Biochemist: The target is hemerythrin from Pseudomonadota: MSDSQSSAIPEIDIRNLVPVQRHAKIFEMVGSLKPGGAFVFINDHDPKPLHYQLEAEHPKQFSWTYLESGPHAWKIRIGKPAQ

The starting binder is an antibody Fv, with its heavy chain (HC) and light chain (LC) each numbered sequentially: VH: QVQLQESGPGLVAPSQSLSITCTVSGFSLSINDVNWVRQPPGKGLEWLGMIEYNGKTYYNSALKSRLSISKDNSKSQVFLKMNSLHTDDTARYYCARLGRGGMDYWGQGTTVTVSS VL: DIVLTQSPASLSASVGETVTITCRASGNIGKFLAWYQQKQGKSPQLLVYYASKLADGVPSRFSGSGSGTQYSLKINSLQPDDFGSYYCQHLGKQSTFGGGTKLEIK

This is the structural model for those sequences.
């Protein structure tokens, strides 16, 4: 796919990663978000630990939206509010 | 405060089974992963396995046929079982919480001696 | 299965010196490497995660570096409290420890 300057929301599939890799990847993406930015990730379970960690470290700074809630895949959008 | 504490049998005979309980406090097993690690006297650390918050388990491939890890979230307990013990299984056994990229809290460990 | 080779196995140094401990992986492990310190008779303590990030409360004289298959832990200006054993660990489907490095006072 060639997408010369698309503003499409990045989507990453973390189902093939082990726990430390999932955490590292997601929080790398969170740290790179600009105001108004977002990304989507796909997990094979409800990613409760990632959700709790995000709120514990960055209370009320990011949005968390379930786009798909199982039973086979969980798809979550994490967004940073525009200023 | 986060704490983990191991409780085991101390002395066990060869060919028998080992059961160790890790009791945790200050965090929930429903959203945290726990590892088991052992250290024979005077030797290095050996990873045994992990149980994820969702119940998925991983085992050291060299020991997998003898290991079982389980937990009871409501009791805040993680369990290690090892069958067919050898004297080489004499070690200090630790449980540890998986944090960001490493095990950030460890129990003090419990010594298990496998001897006739 | 990843094998971690730590070197040296044993190291003598004086307070105030700078030392480097290395960890070589048998295959690419990315940044999924941790360093631990273990003082005699105590549980291990996390020093470094993701190859280069310091754990909470760890003094800045500790630093981790590396990528791919080559990793190092550097300890600047050794203090009396730094003597003990150091372990690297790869965190993957199989988690493995290096053989350890014993750091002794000269």
């Amino acid at each position: 796919m060639s997408d010369s300057q698309s503003s499409a929301i990045p989507e990453i599939d973390i189902r093939n990663l082990v726990p430390v890799q999932r955490h590292a990847k997601i929080f790398e993406m969170v740290g790179s978000l600009k105001p108004g930015g977002a990304f989507v990730f796909i997990n094979d379970h409800d990613p409760k630990p990632l959700h709790y960690q995000l709120e514990a470290e960055h209370p009320k700074q990011f949005s968390w939206t379930y786009l798909e809630s199982g039973p086979h895949a969980w798809k979550i959008r994490i967004g940073k509010p525009a200023q | 405060q986060v704490q983990l504490q191991e409780s085991g049998p101390g002395l066990v005979a060869p060919s028998q089974s080992l059961s160790i309980t890790c009791t945790v406090s200050g965090f929930s097993l429903s959203i945290n992963d726990v590892n088991w690690v052992r250290q024979p006297p005077g030797k290095g650390l050996e990873w045994l396995g992990m149980i994820e918050y969702n119940g998925k388990t991983y085992y050291n491939s060299a020991l997998k046929s003898r290991l079982s890890i389980s937990k009871d979230n409501s009791k805040s307990q993680v369990f290690l079982k090892m069958n067919s013990l050898h004297t080489d299984d004499t070690a200090r056994y630790y449980c540890a919480r998986l944090g960001r990229g490493g095990m950030d809290y460890w129990g003090q460990g419990t010594t298990v001696t496998v001897s006739s | 299965d990843i094998v971690l080779t730590q070197s040296p196995a044993s190291l003598s140094a004086s307070v105030g010196e700078t030392v480097t401990i290395t960890c070589r992986a048998s295959g690419n492990i990315g940044k999924f490497l941790a360093w631990y310190q273990q003082k005699q008779g105590k549980s291990p303590q996390l020093l470094v995660y993701y190859a280069s990030k310091l754990a909470d409360g760890v003094p800045s004289r500790f630093s981790g570096s590396g990528s791919g298959t080559q990793y190092s832990l550097k300890i600047n200006s050794l203090q009396p409290d730094d003597f003990g054993s150091y372990y690297c660990q790869h965190l993957g489907k199989q988690s493995t420890f290096g053989g350890g490095t014993k750091l002794e006072i000269k």

Structural biologist: All structures and outcomes here are computed predictions, untested by experiment.

Biochemist: The first candidate is LC p.Phe32His, in CDR-L1, where the phenylalanine rests against target Val20, Gln21 and Ala24. Is it predicted to bind worse than the parent sequence?

Structural biologist: Yes, far worse, with no reliable placement on the target. A smaller, more polar ring probably suits this largely nonpolar helical patch poorly.

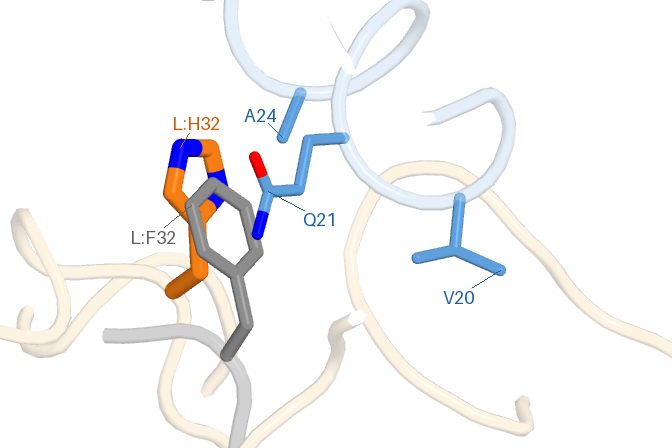
LC p.Phe32His beside target Val20, Gln21 and Ala24, with the old side chain gray, the new one orange and target residues blue. Here and below, any dashes link polar atoms that lie close in one sampled model; the description keeps to bonds found in a majority of the models.

Biochemist: Next come HC p.Tyr58Phe, HC p.Leu98Met and LC p.Tyr50Ile. Tyr58 grazes target Pro19, Leu98 contacts Val20, and Tyr50 touches Ala24 and hydrogen-bonds to His23. Do they strengthen predicted binding?

Structural biologist: No, it weakens. Phe58 has no stable contact, Met98 keeps target Val20, and Ile50 touches Ala24 and Glu28. Losing the hydrogen bond may matter, but no single mutation can be blamed.

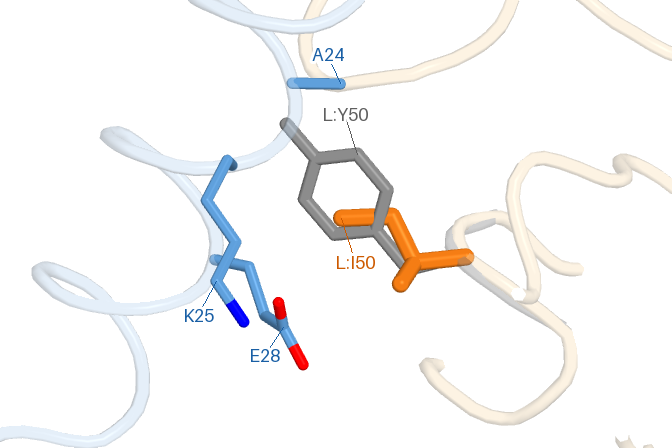
LC p.Tyr50Ile near target Ala24, Lys25 and Glu28, with the old binder superimposed on the new pose.

Biochemist: Take HC p.Tyr53Met with LC p.Phe32Arg and LC p.Tyr50Trp. Tyr53, in CDR-H2, lies against target Pro49 and hydrogen-bonds to the Asp46 backbone; Phe32 and Tyr50 meet the helix around Ala24. Does the modelled binder hold on as well?

Structural biologist: No, much less well, and its position becomes uncertain. Three aromatic contacts change together, so their costs can't be separated.

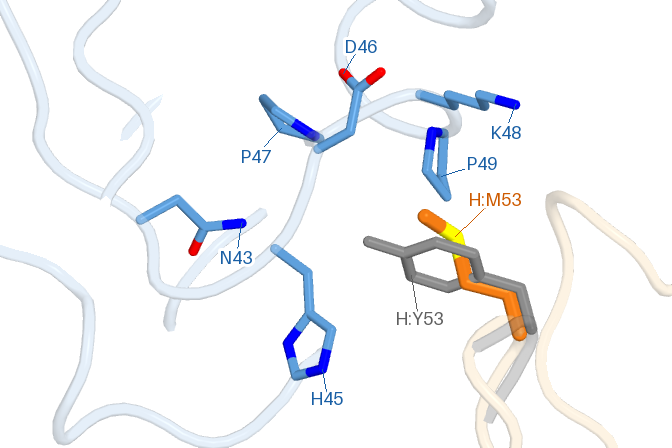
HC p.Tyr53Met near target His45, Asp46 and Pro49, with the variant superimposed on the earlier pose.

Biochemist: Would I regret ordering HC p.Tyr53Trp, LC p.Tyr50Leu and LC p.Lys93Trp together? Both tyrosines hydrogen-bond to the target, and Lys93 just brushes its Val18.

Structural biologist: Probably; predicted binding drops. Trp53 touches target His45 and Pro49, Leu50 meets Ala24 and Glu28, and Trp93 covers Val18 and Pro19. Both hydrogen bonds go, as does LC Phe32's contact with target Ala24, and the added bulk apparently doesn't compensate.

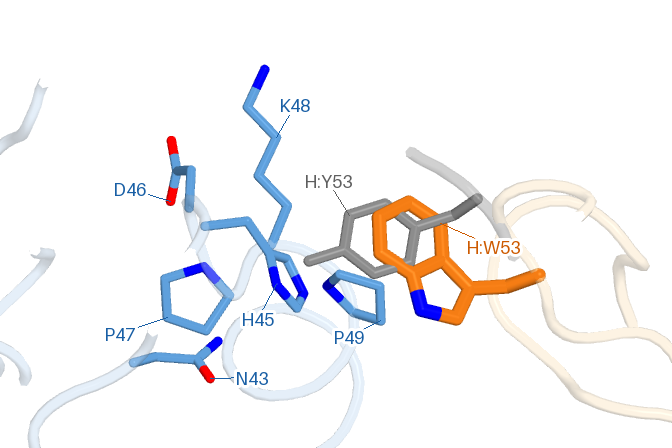
HC p.Tyr53Trp beside target His45, Asp46 and Pro49.

Biochemist: LC p.Gly92Arg replaces a CDR-L3 glycine that skims target Val18. Is this candidate expected to bind worse?

Structural biologist: Yes, much worse, and no dependable pose emerges. A long, charged side chain may be awkward so near target Val18 and Val20.

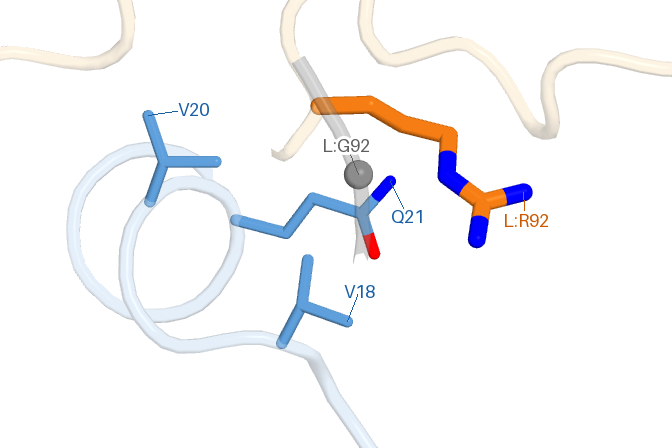
LC p.Gly92Arg near target Val18, Val20 and Gln21.

Biochemist: HC p.Tyr53Arg changes the ring that meets target Pro49 and the Asp46 backbone. Does it strengthen binding?

Structural biologist: No, predicted binding falls sharply, with no convincing pose. Tyrosine likely offers a pairing that is hard to copy: a flat face against proline and a well-placed hydroxyl.

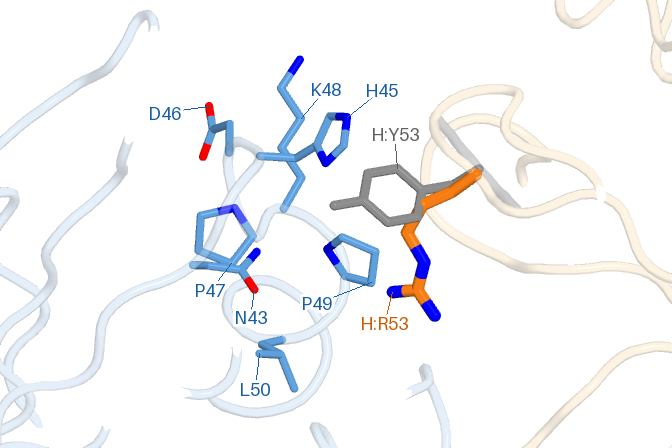
HC p.Tyr53Arg near target Asp46, Lys48 and Pro49, with the variant superimposed on the earlier pose.

Biochemist: With LC p.Phe32Trp, enlarging the ring against target Val20, Gln21 and Ala24, does the binder hold on as well?

Structural biologist: No, far less well in the prediction, which can't settle on a placement. Aromatic character alone seems insufficient; size and shape probably count too.

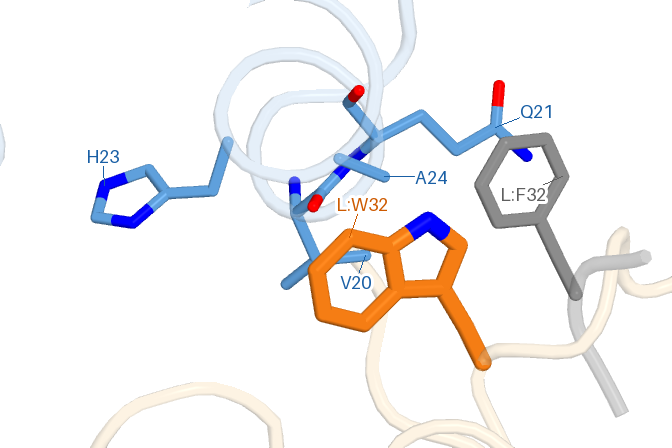
LC p.Phe32Trp beside target Val20, Gln21, His23 and Ala24.

Biochemist: HC p.Asn32Tyr changes a CDR-H1 residue with no consistent target contact. Would I regret ordering it?

Structural biologist: No, predicted binding improves, and this becomes the parent sequence. Tyr32 lies against target Gln53 and hydrogen-bonds to Glu57, while HC Ile31 also gains contact with Gln53. The longer side chain seems to span a gap that asparagine leaves open.

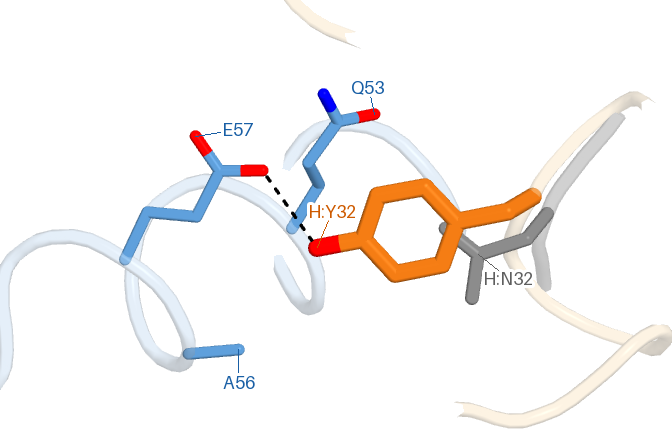
HC p.Asn32Tyr near target Gln53, Ala56 and Glu57, with the old binder superimposed on the new pose.

Biochemist: Now HC p.Tyr58Phe alone, at the tyrosine grazing target Pro19. Is predicted binding worse?

Structural biologist: No, it's comparable, and the parent sequence stays. Phe58 makes no lasting contact, so the hydroxyl probably contributes little.

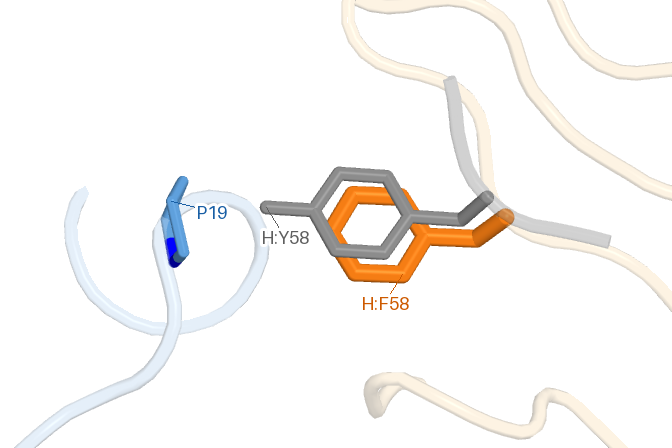
HC p.Tyr58Phe near target Pro19.

Biochemist: Consider HC p.Tyr32Asn, HC p.Arg100Asp and LC p.Lys53Arg. Tyr32 meets target Gln53 and Glu57. Arg100, in CDR-H3, touches Phe27 and forms a salt bridge with Glu57. Lys53, in CDR-L2, touches Glu28 and hydrogen-bonds to Ser32. Is binding strengthened?

Structural biologist: No, it's predicted to weaken. Asn32 loses contact, while Arg53 touches target Glu28 and Gly31. Asp100 keeps Phe27 and hydrogen-bonds to Gln53 and the Ala24 backbone, but puts negative charge near Glu57, whose salt bridge with HC Arg97 also disappears. Repulsion and the missing tyrosine plausibly both contribute.

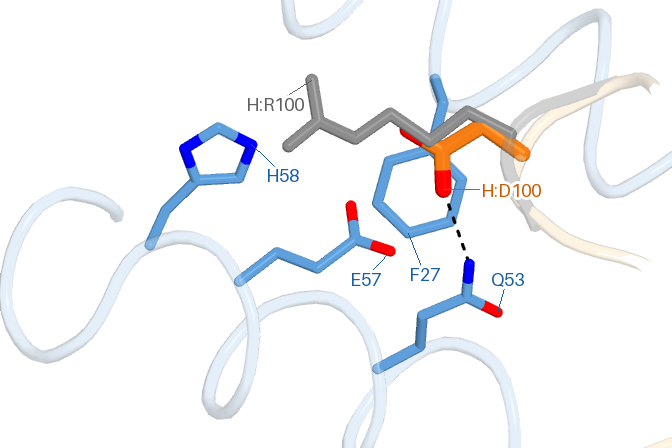
HC p.Arg100Asp among target Phe27, Gln53, Glu57 and His58.

Biochemist: HC p.Ile31Tyr replaces the isoleucine against target Tyr52 and Gln53. Does the binder still hold on as well?

Structural biologist: Yes, and even better by prediction, making this the parent sequence. Tyr31 rests on target Tyr52 and hydrogen-bonds through its own backbone to Gln53. HC Tyr32 now reaches Tyr52 too, though its bond to Glu57 no longer appears. The neighboring rings probably cover this helix more fully.

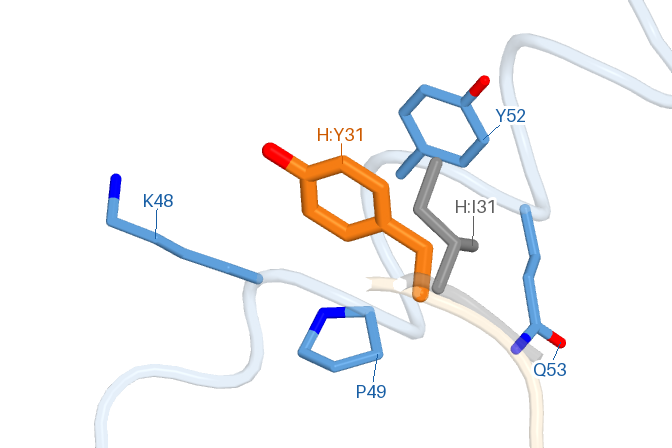
HC p.Ile31Tyr beside target Pro49, Tyr52 and Gln53.

Biochemist: Would I regret combining HC p.Tyr32Asn, LC p.Phe32Tyr and LC p.Lys53Arg? Currently Tyr32 contacts target Tyr52 and Gln53, Phe32 contacts Leu17, Gln21 and Ala24, and Lys53 contacts Glu28 and Ser32.

Structural biologist: Probably; predicted binding is far worse. LC Tyr32 keeps the phenylalanine's partners, and Arg53 touches target Glu28 and Gly31, bonding to the latter's backbone. But HC Asn32 only grazes Tyr52, and HC Tyr31 loses its hydrogen bond. The reversion likely hurts, and the added LC hydroxyl may too.

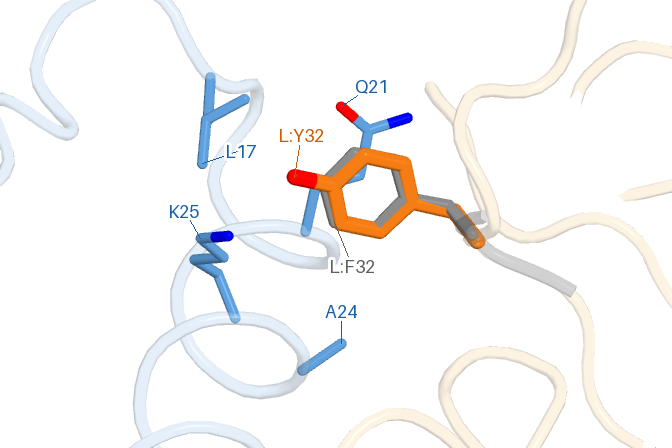
LC p.Phe32Tyr beside target Leu17, Gln21, Ala24 and Lys25.

Biochemist: Next are HC p.Tyr32Phe, HC p.Leu98Phe and LC p.Gly92Arg. Tyr32 lies on target Tyr52 and Gln53, Leu98 on Val20, and Gly92 skims Val18, Val20 and Gln21. Is this candidate worse?

Structural biologist: Yes, it's predicted to bind worse. Phe32 and Arg92 keep those partners and Phe98 adds target His23, but LC Leu91 loses Val20. Crowding around that valine is possible, and Arg92 is suspect given its earlier result alone.

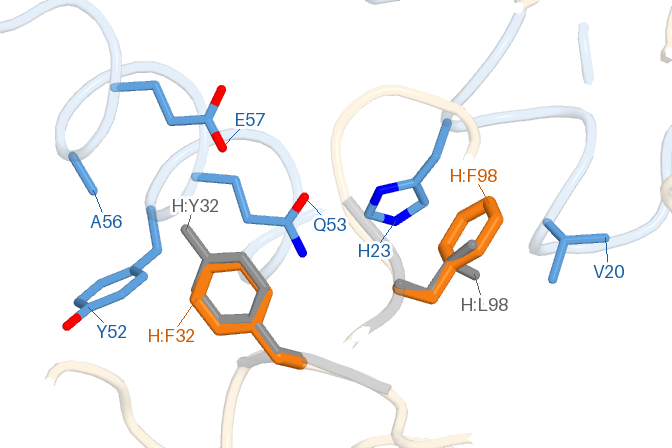
HC p.Tyr32Phe and HC p.Leu98Phe with target Val20, His23, Tyr52 and Gln53.

Biochemist: HC p.Arg100Tyr replaces the arginine that touches target Phe27 and pairs with Glu57. Does it strengthen predicted binding?

Structural biologist: No, it stays about the same, so the parent sequence stands. Tyr100 lies against target Phe27 and Glu57 and hydrogen-bonds to His58, which may offset the lost salt bridge.

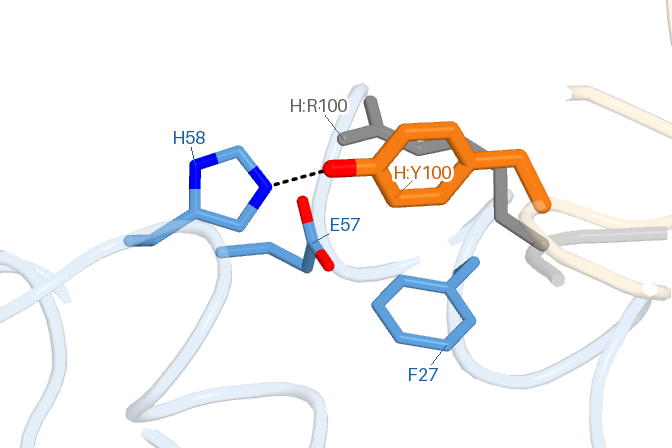
HC p.Arg100Tyr beside target Phe27, Glu57 and His58.

Biochemist: HC p.Asp33Phe changes a CDR-H1 residue without a persistent target contact. Does the binder hold on as well?

Structural biologist: Yes, just as well in the model, though it isn't carried forward. Phe33 reaches target Pro19 and Val20, HC Tyr31 gains Pro49, and HC Met50 gains Val20. The contacts don't explain why no benefit follows.

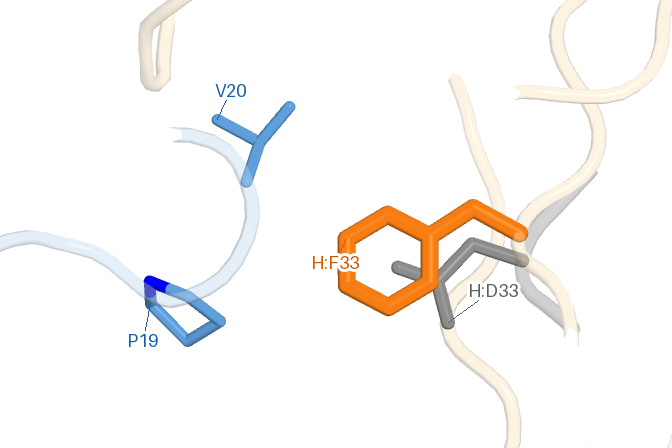
HC p.Asp33Phe near target Pro19 and Val20.

Biochemist: Would I regret LC p.Phe32Gln, at the ring spanning target Leu17, Gln21 and Ala24?

Structural biologist: Probably; expected binding is much weaker. Gln32 touches target Gln21 and hydrogen-bonds to its backbone, but leaves Leu17 and Ala24. That bond apparently can't replace phenylalanine's nonpolar fit.

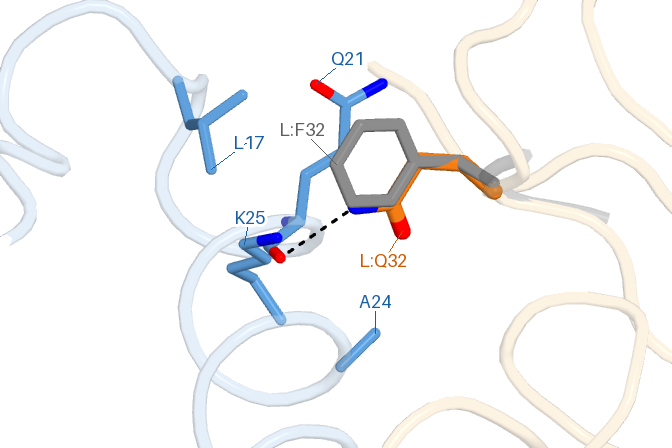
LC p.Phe32Gln near target Leu17, Gln21, Ala24 and Lys25.

Biochemist: Take HC p.Arg100Lys, LC p.Lys53Arg and LC p.Gly92Ser. Arg100 meets target Phe27 and Glu57, Lys53 meets Glu28 and Ser32, and Gly92 brushes Val18, Val20 and Gln21. Is predicted binding worse?

Structural biologist: No, it's better, and all three enter the parent sequence. Lys100 touches target Phe27, Glu57 and His58, hydrogen-bonding to His58, while Ser92 stays peripheral. Arg53 forms a salt bridge with target Glu28 and hydrogen-bonds to Ser32 and the Glu28 and Gly31 backbones. That network may help, but Arg53 also appears in two weaker candidates, and no mutation here is isolated.

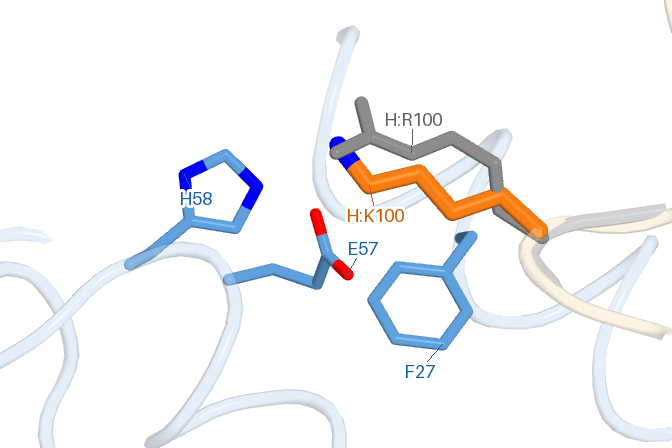
HC p.Arg100Lys beside target Phe27, Glu57 and His58.

Biochemist: On this parent sequence, HC Asp33 still lacks a stable contact. Does HC p.Asp33Phe strengthen binding?

Structural biologist: No, predicted binding is about the same, so it isn't kept. Phe33 again covers target Pro19 and Val20, and HC Glu52 gains Pro19. Perhaps extra coverage here is simply dispensable.

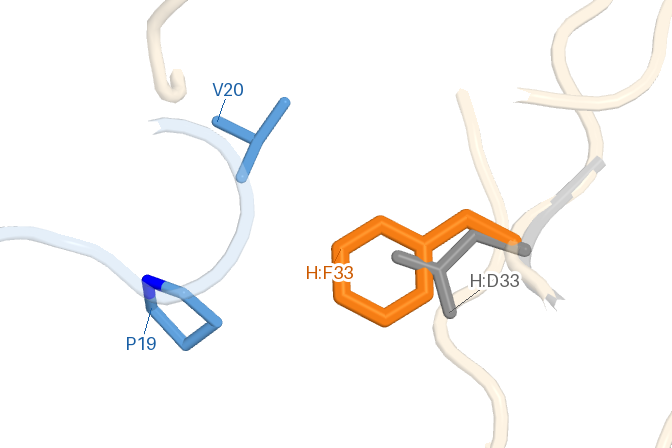
HC p.Asp33Phe beside target Pro19 and Val20.

Biochemist: Which design is best overall?

Structural biologist: The one carrying HC p.Ile31Tyr, p.Asn32Tyr and p.Arg100Lys with LC p.Lys53Arg and p.Gly92Ser. Its interface is confidently modelled, and it is predicted to bind far better than the start: VH: QVQLQESGPGLVAPSQSLSITCTVSGFSLSYYDVNWVRQPPGKGLEWLGMIEYNGKTYYNSALKSRLSISKDNSKSQVFLKMNSLHTDDTARYYCARLGKGGMDYWGQGTTVTVSS VL: DIVLTQSPASLSASVGETVTITCRASGNIGKFLAWYQQKQGKSPQLLVYYASRLADGVPSRFSGSGSGTQYSLKINSLQPDDFGSYYCQHLSKQSTFGGGTKLEIK

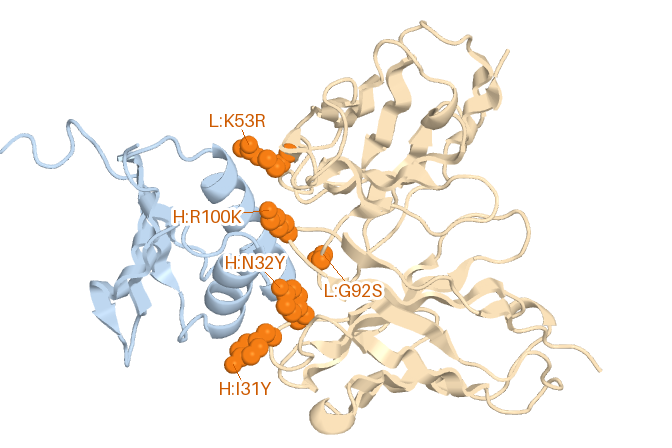
The final complex, with the target pale blue, the binder pale orange and side chains differing from the start as orange spheres.

Biochemist: So what does this target want from a binder?

Structural biologist: The predictions favor tyrosines at HC 31 and 32, covering target Pro49, Tyr52 and Gln53, and keeping HC Tyr53 against Pro49. On the other helix, they favor phenylalanine at LC 32 against target Leu17, Gln21 and Ala24, with HC Leu98 and LC Leu91 on Val20. LC Tyr50 supplies a ring and a hydrogen bond, finally to target Lys25, though it and Leu98 are only changed in combinations.

Positive partners seem to suit the target's glutamates: HC Arg97 for Glu57 and LC Arg53 for Glu28. HC 100 accommodates arginine, lysine or tyrosine against target Phe27, and LC 92 seems best kept small.

The predictions argue against replacing LC Phe32, placing arginine at HC 53 or LC 92, reverting HC Tyr32 and, more tentatively, adding negative charge near target Glu57, where HC Asp104 and LC Asp56 already sit. More contact alone, as with HC Phe33, brings no predicted gain.